# Designing a minibinder for a Streptomyces cupin domain-containing protein

Target sequence: MLLAGFLGVIAAVPSAPASPSGSTGVTSTVLAHGVSEKRLKLKAKGTADVIVRTITIDPGGSTGWHYHEGQLLIVVTAGTLTRTFEDCSVEITPAGSAFVEAAGVEHRHIGRNLGTEPVVLHATYVLPKGSPLAVDTEAPSCAGE

Starting binder sequence: QPPPDPNFDPAEYRELNRQMNALDRRAAERGGFTPEELALMRSLIDQAREVAALSGGRYAFAA

Predicted structure:
Amino acid sequence: MLLAGFLGVIAAVPSAPASPSGSTGVTSTVLAHGVSEKRLKLKAKGTADVIVRTITIDPGGSTGWHYHEGQLLIVVTAGTLTRTFEDCSVEITPAGSAFVEAAGVEHRHIGRNLGTEPVVLHATYVLPKGSPLAVDTEAPSCAGE
Amino acid sequence: QPPPDPNFDPAEYRELNRQMNALDRRAAERGGFTPEELALMRSLIDQAREVAALSGGRYAFAA
Repeated sequence: MLLAGFLGVIAAVPSAPASPSGSTGVTSTVLAHGVSEKRLKLKAKGTADVIVRTITIDPGGSTGWHYHEGQLLIVVTAGTLTRTFEDCSVEITPAGSAFVEAAGVEHRHIGRNLGTEPVVLHATYVLPKGSPLAVDTEAPSCAGE
Repeated sequence: QPPPDPNFDPAEYRELNRQMNALDRRAAERGGFTPEELALMRSLIDQAREVAALSGGRYAFAA
């Protein structure tokens, strides 16, 4: 007698639904999660381009010196990001962190992956309409010549 | 802000950053740092941290 089977399908334990009450026909996925060390201030004046990107910086990779014409909200989801700023201050930011990058040439910076694993960023850009994603620059005077 | 430590040398901090920028430019030409350049850059960052710690907050260095 028996069995059976069948089948044998080991049902995967379902992922918990995001919304157990009141919601129907909705699926969702968290794309990135981070915690800020500092108060976040993010503003746009007038109409804006809002762009969400994932950015991967391989070990030994670098963004080069640049600035943005609007603010970015960034979540580091993997690796450790090392940034040097206009005044040559440095921030070393691990995965699980979130921060805002300020706009303008006086806030130019360079991002580096000095680790052995990829750095992954989930970046939300809030830019004046029609702006480029970044504007390349020279290094600041504190790092020049 | 507190005054810098008497041993703070802003010229040393500038030179460390100049060397980091020179490495960045070489890496850009090649598409990334070599293992030797990564090791040097990590050393420059560590030295910069030590010098910045003497600056009385003139240069922030947060990890």

All structures and binding outcomes here are computer predictions, not measurements.

## The binder's helices

The first design makes the replacement N17M in helix 1, and the calculations indicate that it favors complex formation. Binder Asn17 rests against the target's Cys88 and Ala143, and methionine keeps the same neighbors. The gain probably comes from chemistry, since a flexible, nonpolar side chain suits these residues better than a polar amide does. This becomes the working design, the best so far, on which the next replacement is made and against which it is judged.

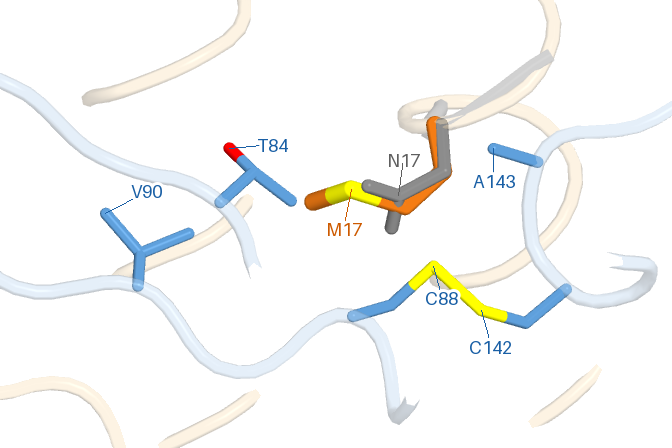
N17M near target Cys88 and Ala143, with the old side chain in gray, the new one in orange and target residues in blue. These views use one predicted model apiece and draw its polar contacts as dashes; some don't hold up in repeat predictions, and the text doesn't count them.

After M17W, the binder is predicted to hold the target far more loosely than the working design does. Where methionine lay against target Cys88 and Ala143, tryptophan leaves the binder without a reliable placement. There are no new contacts to interpret, but the broad, rigid indole may be too large for the site. Met17 stays.

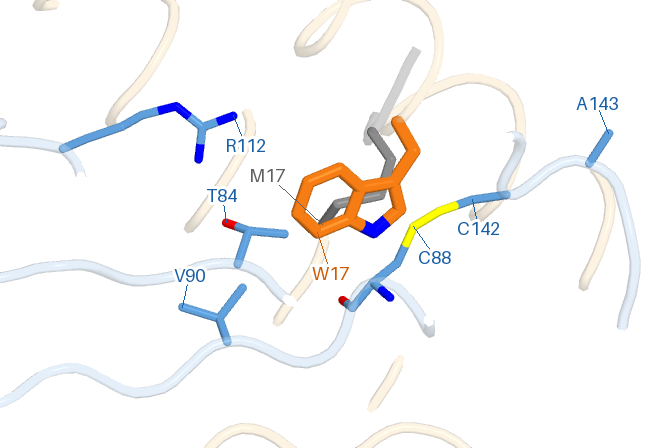
M17W beside target Cys88, Val90 and Ala143.

If E29R is engineered into helix 1, the target is expected to find the binder an essentially unchanged partner. Neither glutamate nor arginine makes a lasting contact with the target, which likely explains why even a charge reversal matters so little. The working design keeps Glu29.

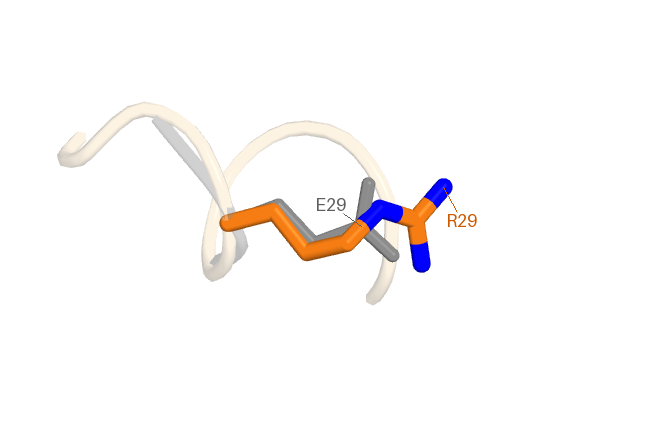
E29R, with no target residue close enough to be drawn.

M41H, in helix 2, is expected to weaken the complex. Histidine lies against target Arg112 and Leu114, as methionine did. Elsewhere, binder Asn21 gains a hydrogen bond to target Trp65 and binder Ile45 settles against target Thr82 and Val90, while binder Leu38 leaves target Gly60. These shifts do not clearly explain the loss, though a stiff, polar ring may suit the site less well than methionine. The replacement is dropped.

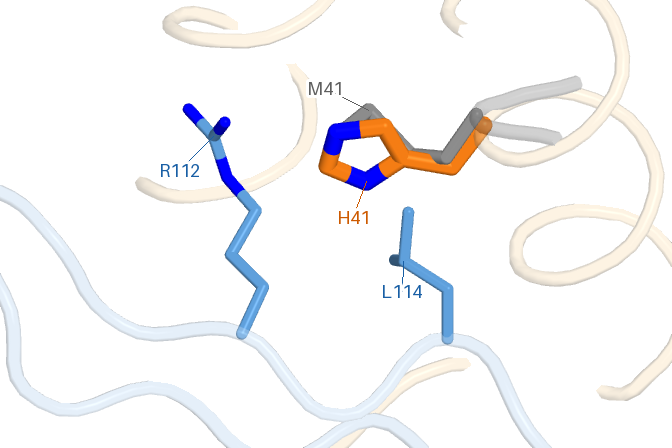
M41H beside target Arg112 and Leu114.

For M17Y, the calculations indicate that complex formation is strongly disfavored. Methionine's fit against target Cys88 and Ala143 gives way to a complex with no dependable arrangement. Taken with tryptophan, tyrosine suggests that this position has too little room for a large aromatic ring. Met17 is retained.

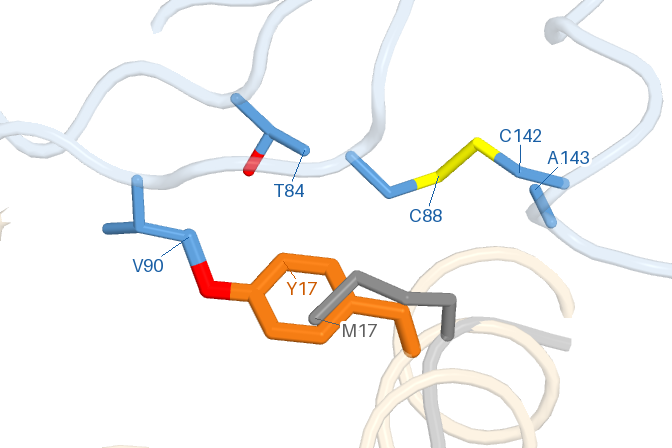
M17Y beside target Cys88, Val90 and Ala143.

With M17R, the modelled hold on the target is much looser than that of the working design. Once again, the binder's position becomes uncertain when methionine no longer meets target Cys88 and Ala143. Arginine is flexible, but it is longer and ends in a bulky charged group. The series suggests that position 17 accepts modest, uncharged side chains, with nonpolar methionine preferred to asparagine. Met17 remains.

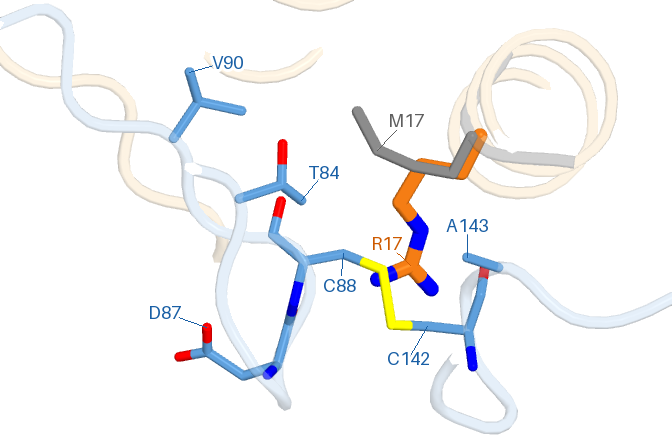
M17R near target Asp87, Cys88 and Ala143, with the variant laid onto the working design's pose.

## The target's strands, from Val90 to Arg112

If R49L is introduced into helix 2, the target is predicted to find the binder a far looser partner. Binder Arg49 only grazes target Ile92, whereas leucine sits against target Val90. The binder's C-terminal tail, however, loses ground: Phe61 and Ala63 leave target Ile92, and Ala62 loses its backbone hydrogen bond to target Val90. The new hydrophobic contact appears to come at the cost of the tail's seating, so Arg49 is kept.

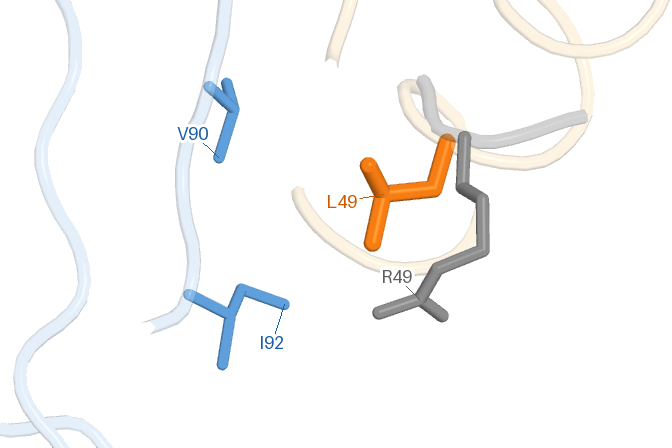
R49L beside target Val90 and Ile92.

I45F, also in helix 2, is expected to strengthen the complex. Isoleucine just brushes the target's Thr82, Val90, Ile92 and Leu114, while phenylalanine lies firmly against them. Its larger ring seems to fill a mostly nonpolar space that isoleucine cannot span. Binder Asn21 also gains a hydrogen bond to target Trp65, although binder Tyr13, Leu38 and Met41 give up packing with target Cys88, Leu114 and Arg112, respectively. Phe45 joins Met17 in the working design.

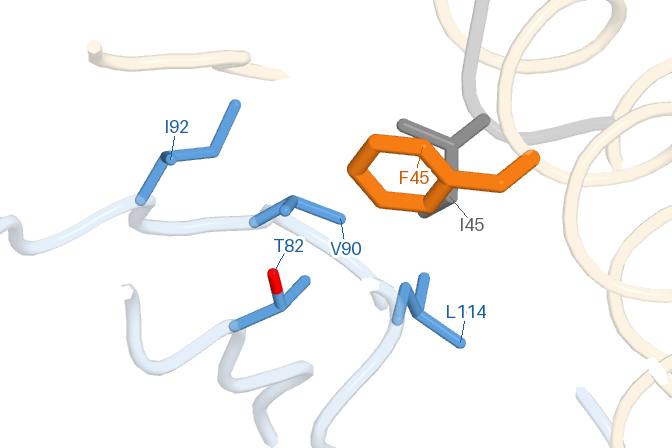
I45F among target Thr82, Val90, Ile92 and Leu114.

The calculations indicate that M20L, in helix 1, strongly disfavors complex formation. Both side chains make only glancing contact with target Arg112, and binder Asn21 gains a contact with target Ala139. The contacts do not account for so large a loss. Met20 stays.

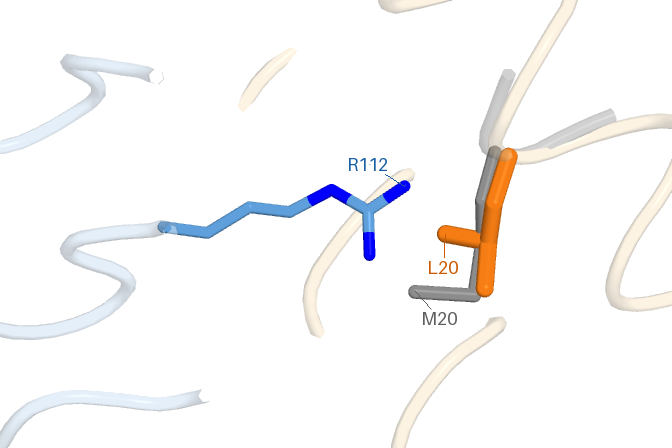
M20L near target Arg112.

After A62G, in the tail, the binder is predicted to hold the target more tightly than the working design does. Glycine keeps the backbone hydrogen bonds that alanine made with target Val90 and Ile92. Binder Phe61 now rests on target Ile92, and binder Tyr13 regains its packing with target Cys88. Because position 62 binds through its main chain, removing the methyl group may let the tail settle more comfortably along the target's strand. The working design now carries N17M + I45F + A62G.

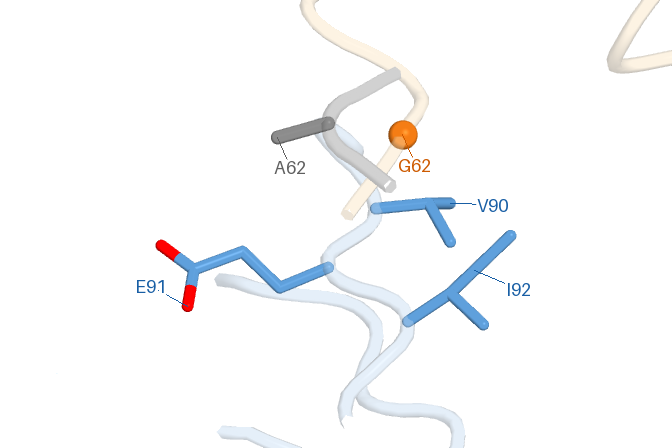
A62G alongside target Val90, Glu91 and Ile92.

## Helix 2 and the tail, near target Leu114 and Ile92

If R42E is made in helix 2, the target is expected to find the binder a much looser partner. Binder Arg42 hydrogen-bonds to the backbone of target Leu114 and Gly115, in a loop. Glutamate makes neither bond and only skims Leu114. Arginine is a long hydrogen-bond donor, well suited to backbone carbonyls, and a shorter carboxylate probably cannot take over that role. Arg42 is retained.

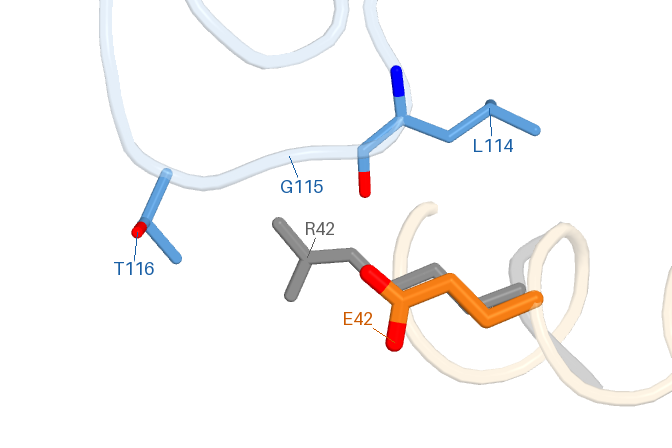
R42E beside target Leu114, Gly115 and Thr116.

F45L is expected to weaken the complex. Leucine keeps phenylalanine's contacts with target Thr82 and Val90 but loses those with Ile92 and Leu114. Binder Leu38 and Met41 close in on target Leu114, and Met41 also meets target Arg112, yet this does not make up the difference. Leucine is suitably nonpolar but apparently too small to cover the patch. Phe45 stays.

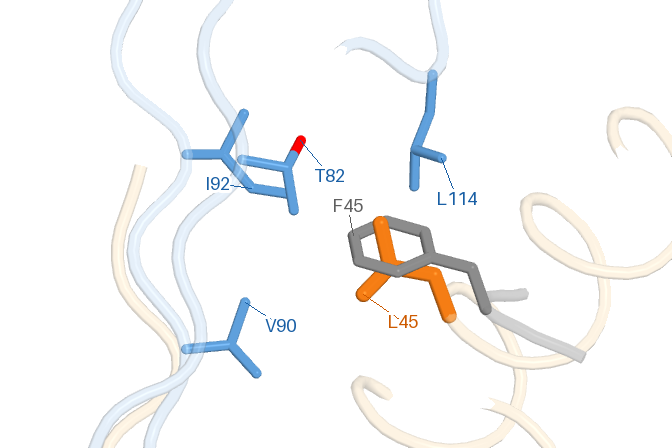
F45L among target Thr82, Val90, Ile92 and Leu114.

The calculations indicate that L38M, in helix 2, is roughly neutral toward complex formation. Methionine keeps leucine's contact with target Gly60 and also reaches target Leu114. Binder Met41 gains contact with that same leucine, and binder Met20 with target Arg112. Either nonpolar side chain seems adequate here, and the added contacts bring no clear predicted benefit. The working design keeps Leu38.

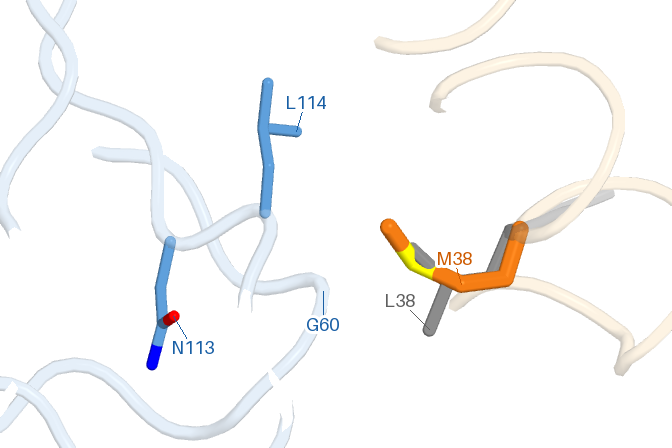
L38M near target Gly60, Asn113 and Leu114.

Following F61M, in the tail, the binder's computed hold is looser than that of the working design. Phenylalanine covers target Val90 and Ile92, but methionine meets only Val90. The flanking binder residues, Ala60 and Gly62, lose their backbone hydrogen bonds to Val90, and binder Asp24 leaves target Ile110. A new hydrogen bond from binder Asn21 to the backbone of target Ala143 and a contact between binder Tyr59 and target Ser89 do not compensate. The ring likely steadies the tail for backbone pairing, and Phe61 is kept.

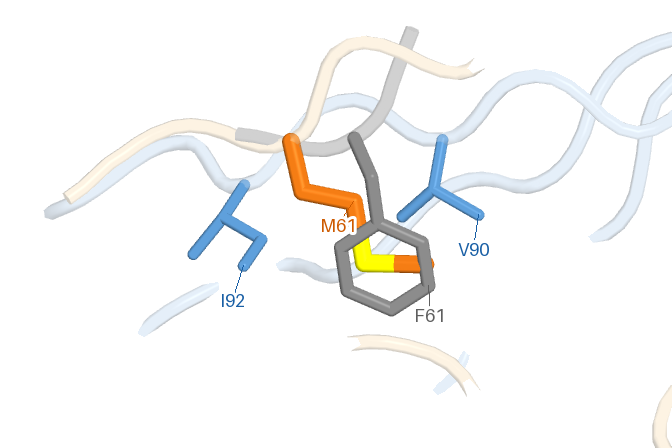
F61M beside target Val90 and Ile92.

If F45Q is built into the binder, the target is predicted to find it a far looser partner. Glutamine only brushes target Thr82, Ile92 and Leu114 and misses Val90, all of which phenylalanine covered. The binder shifts on the target, and its Phe61 loses contact with target Ile92. A slender, polar side chain seems to offer neither the bulk nor the hydrophobic surface this patch needs. Phe45 remains.

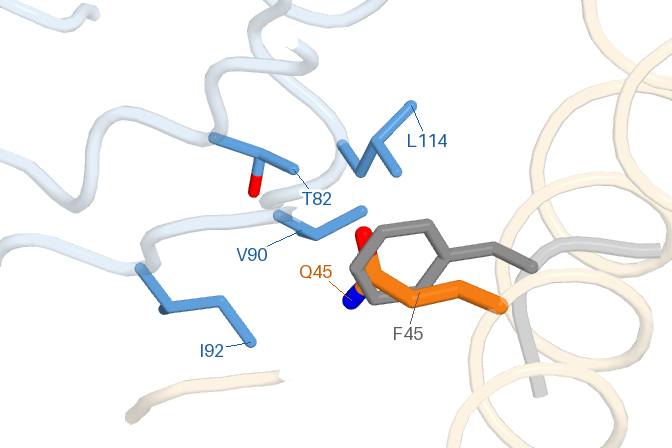
F45Q among target Thr82, Val90, Ile92 and Leu114.

F45I, which restores the starting residue with Gly62 now present, is expected to weaken the complex greatly. Isoleucine rests on target Leu114 alone, giving up Thr82, Val90 and Ile92. Binder Leu38, Met41 and Arg42 also gather against Leu114, without rescuing the result. Both isoleucine and leucine fall short of phenylalanine, which suggests that reach and shape matter here as well as hydrophobicity. Phe45 is retained.

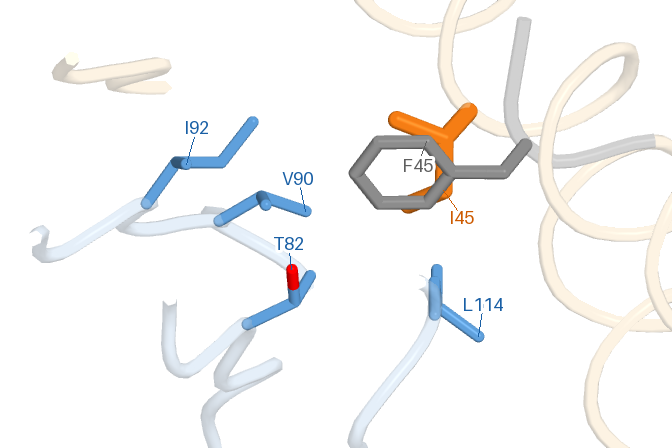
F45I among target Thr82, Val90, Ile92 and Leu114.

For R42T, the calculations indicate that complex formation is heavily disfavored. Threonine, like glutamate, has only slight contact with target Leu114 and lacks arginine's hydrogen bonds to the backbone of Leu114 and Gly115. Since threonine is uncharged, a negative charge cannot be the whole explanation at this position. The shared problem is more likely the loss of a donor long enough to reach the loop. Arg42 stays.

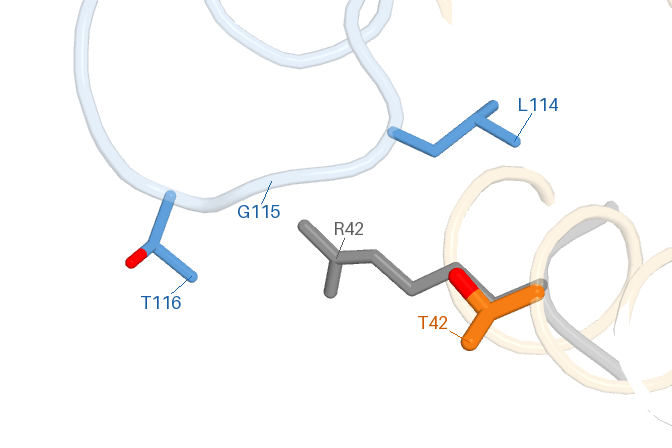
R42T beside target Leu114, Gly115 and Thr116.

## Helix 1 opposite target Arg112

After D24E, the binder is predicted to hold the target more loosely than the working design does. Binder Asp24 forms a salt bridge with target Arg112 and nestles against target Ile110. Glutamate preserves the salt bridge but lies along Arg112 and no longer meets Ile110. The charge is the same, so the extra methylene probably makes for a poorer fit. Asp24 is kept.

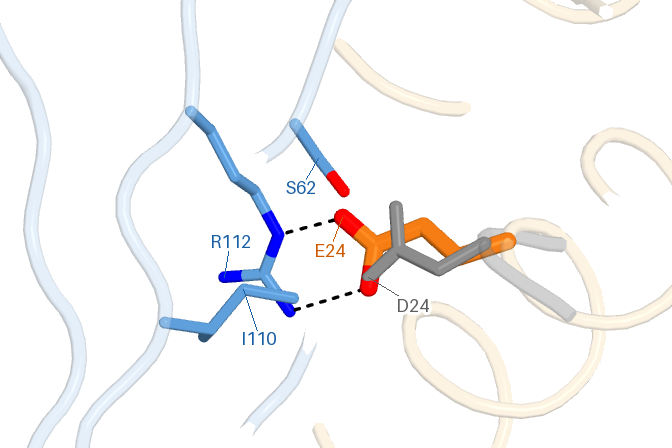
D24E near target Ser62, Ile110 and Arg112.

If D24I is engineered into helix 1, the target is expected to find the binder a far looser partner. Isoleucine cannot form aspartate's salt bridge with target Arg112, and the binder is left with no trustworthy position on the target. Together with glutamate, this suggests that the site needs a negative charge on a short side chain. Asp24 remains.

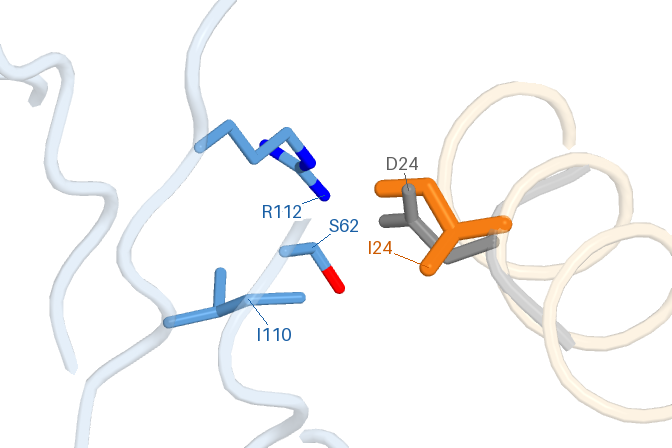
D24I near target Ser62, Ile110 and Arg112, with the variant laid onto the working design's pose.

## What the target wants from a binder

The best design overall is N17M + I45F + A62G. It is predicted to bind far better than the starting binder, and its interface is modelled with confidence.

Its sequence is: QPPPDPNFDPAEYRELMRQMNALDRRAAERGGFTPEELALMRSLFDQAREVAALSGGRYAFGA

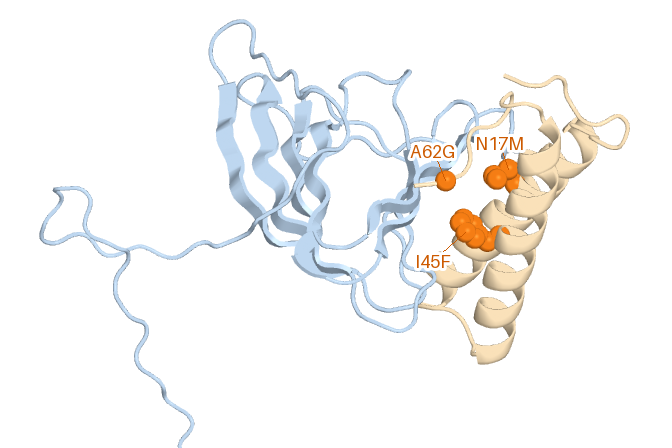
The whole final complex, with the target in pale blue, the binder in pale orange and the side chains that differ from the start as orange spheres.

The predictions favor nonpolar side chains sized to their sites. Binder position 17 does best with methionine against target Cys88 and Ala143, and rejects tryptophan, tyrosine and arginine. Position 45 has the opposite need for bulk: phenylalanine spans target Thr82, Val90, Ile92 and Leu114, where smaller or polar side chains fall short. In the binder's tail, Phe61 and Gly62 are preferred, and they appear to support backbone pairing with the target strand at Val90 and Ile92.

The favored polar contacts depend on length as well as chemistry. Binder position 24 calls for aspartate opposite target Arg112, and position 42 for arginine reaching the backbone of target Leu114 and Gly115.

The predictions also favor leaving binder Met20, Met41 and Arg49 in place, although only one alternative is tested at each. Position 29 tolerates a charge reversal, and position 38 accepts leucine or methionine. The changes to avoid are those that seem to crowd position 17, underfill position 45, remove the polar anchors or unseat the tail, even when they add contacts elsewhere.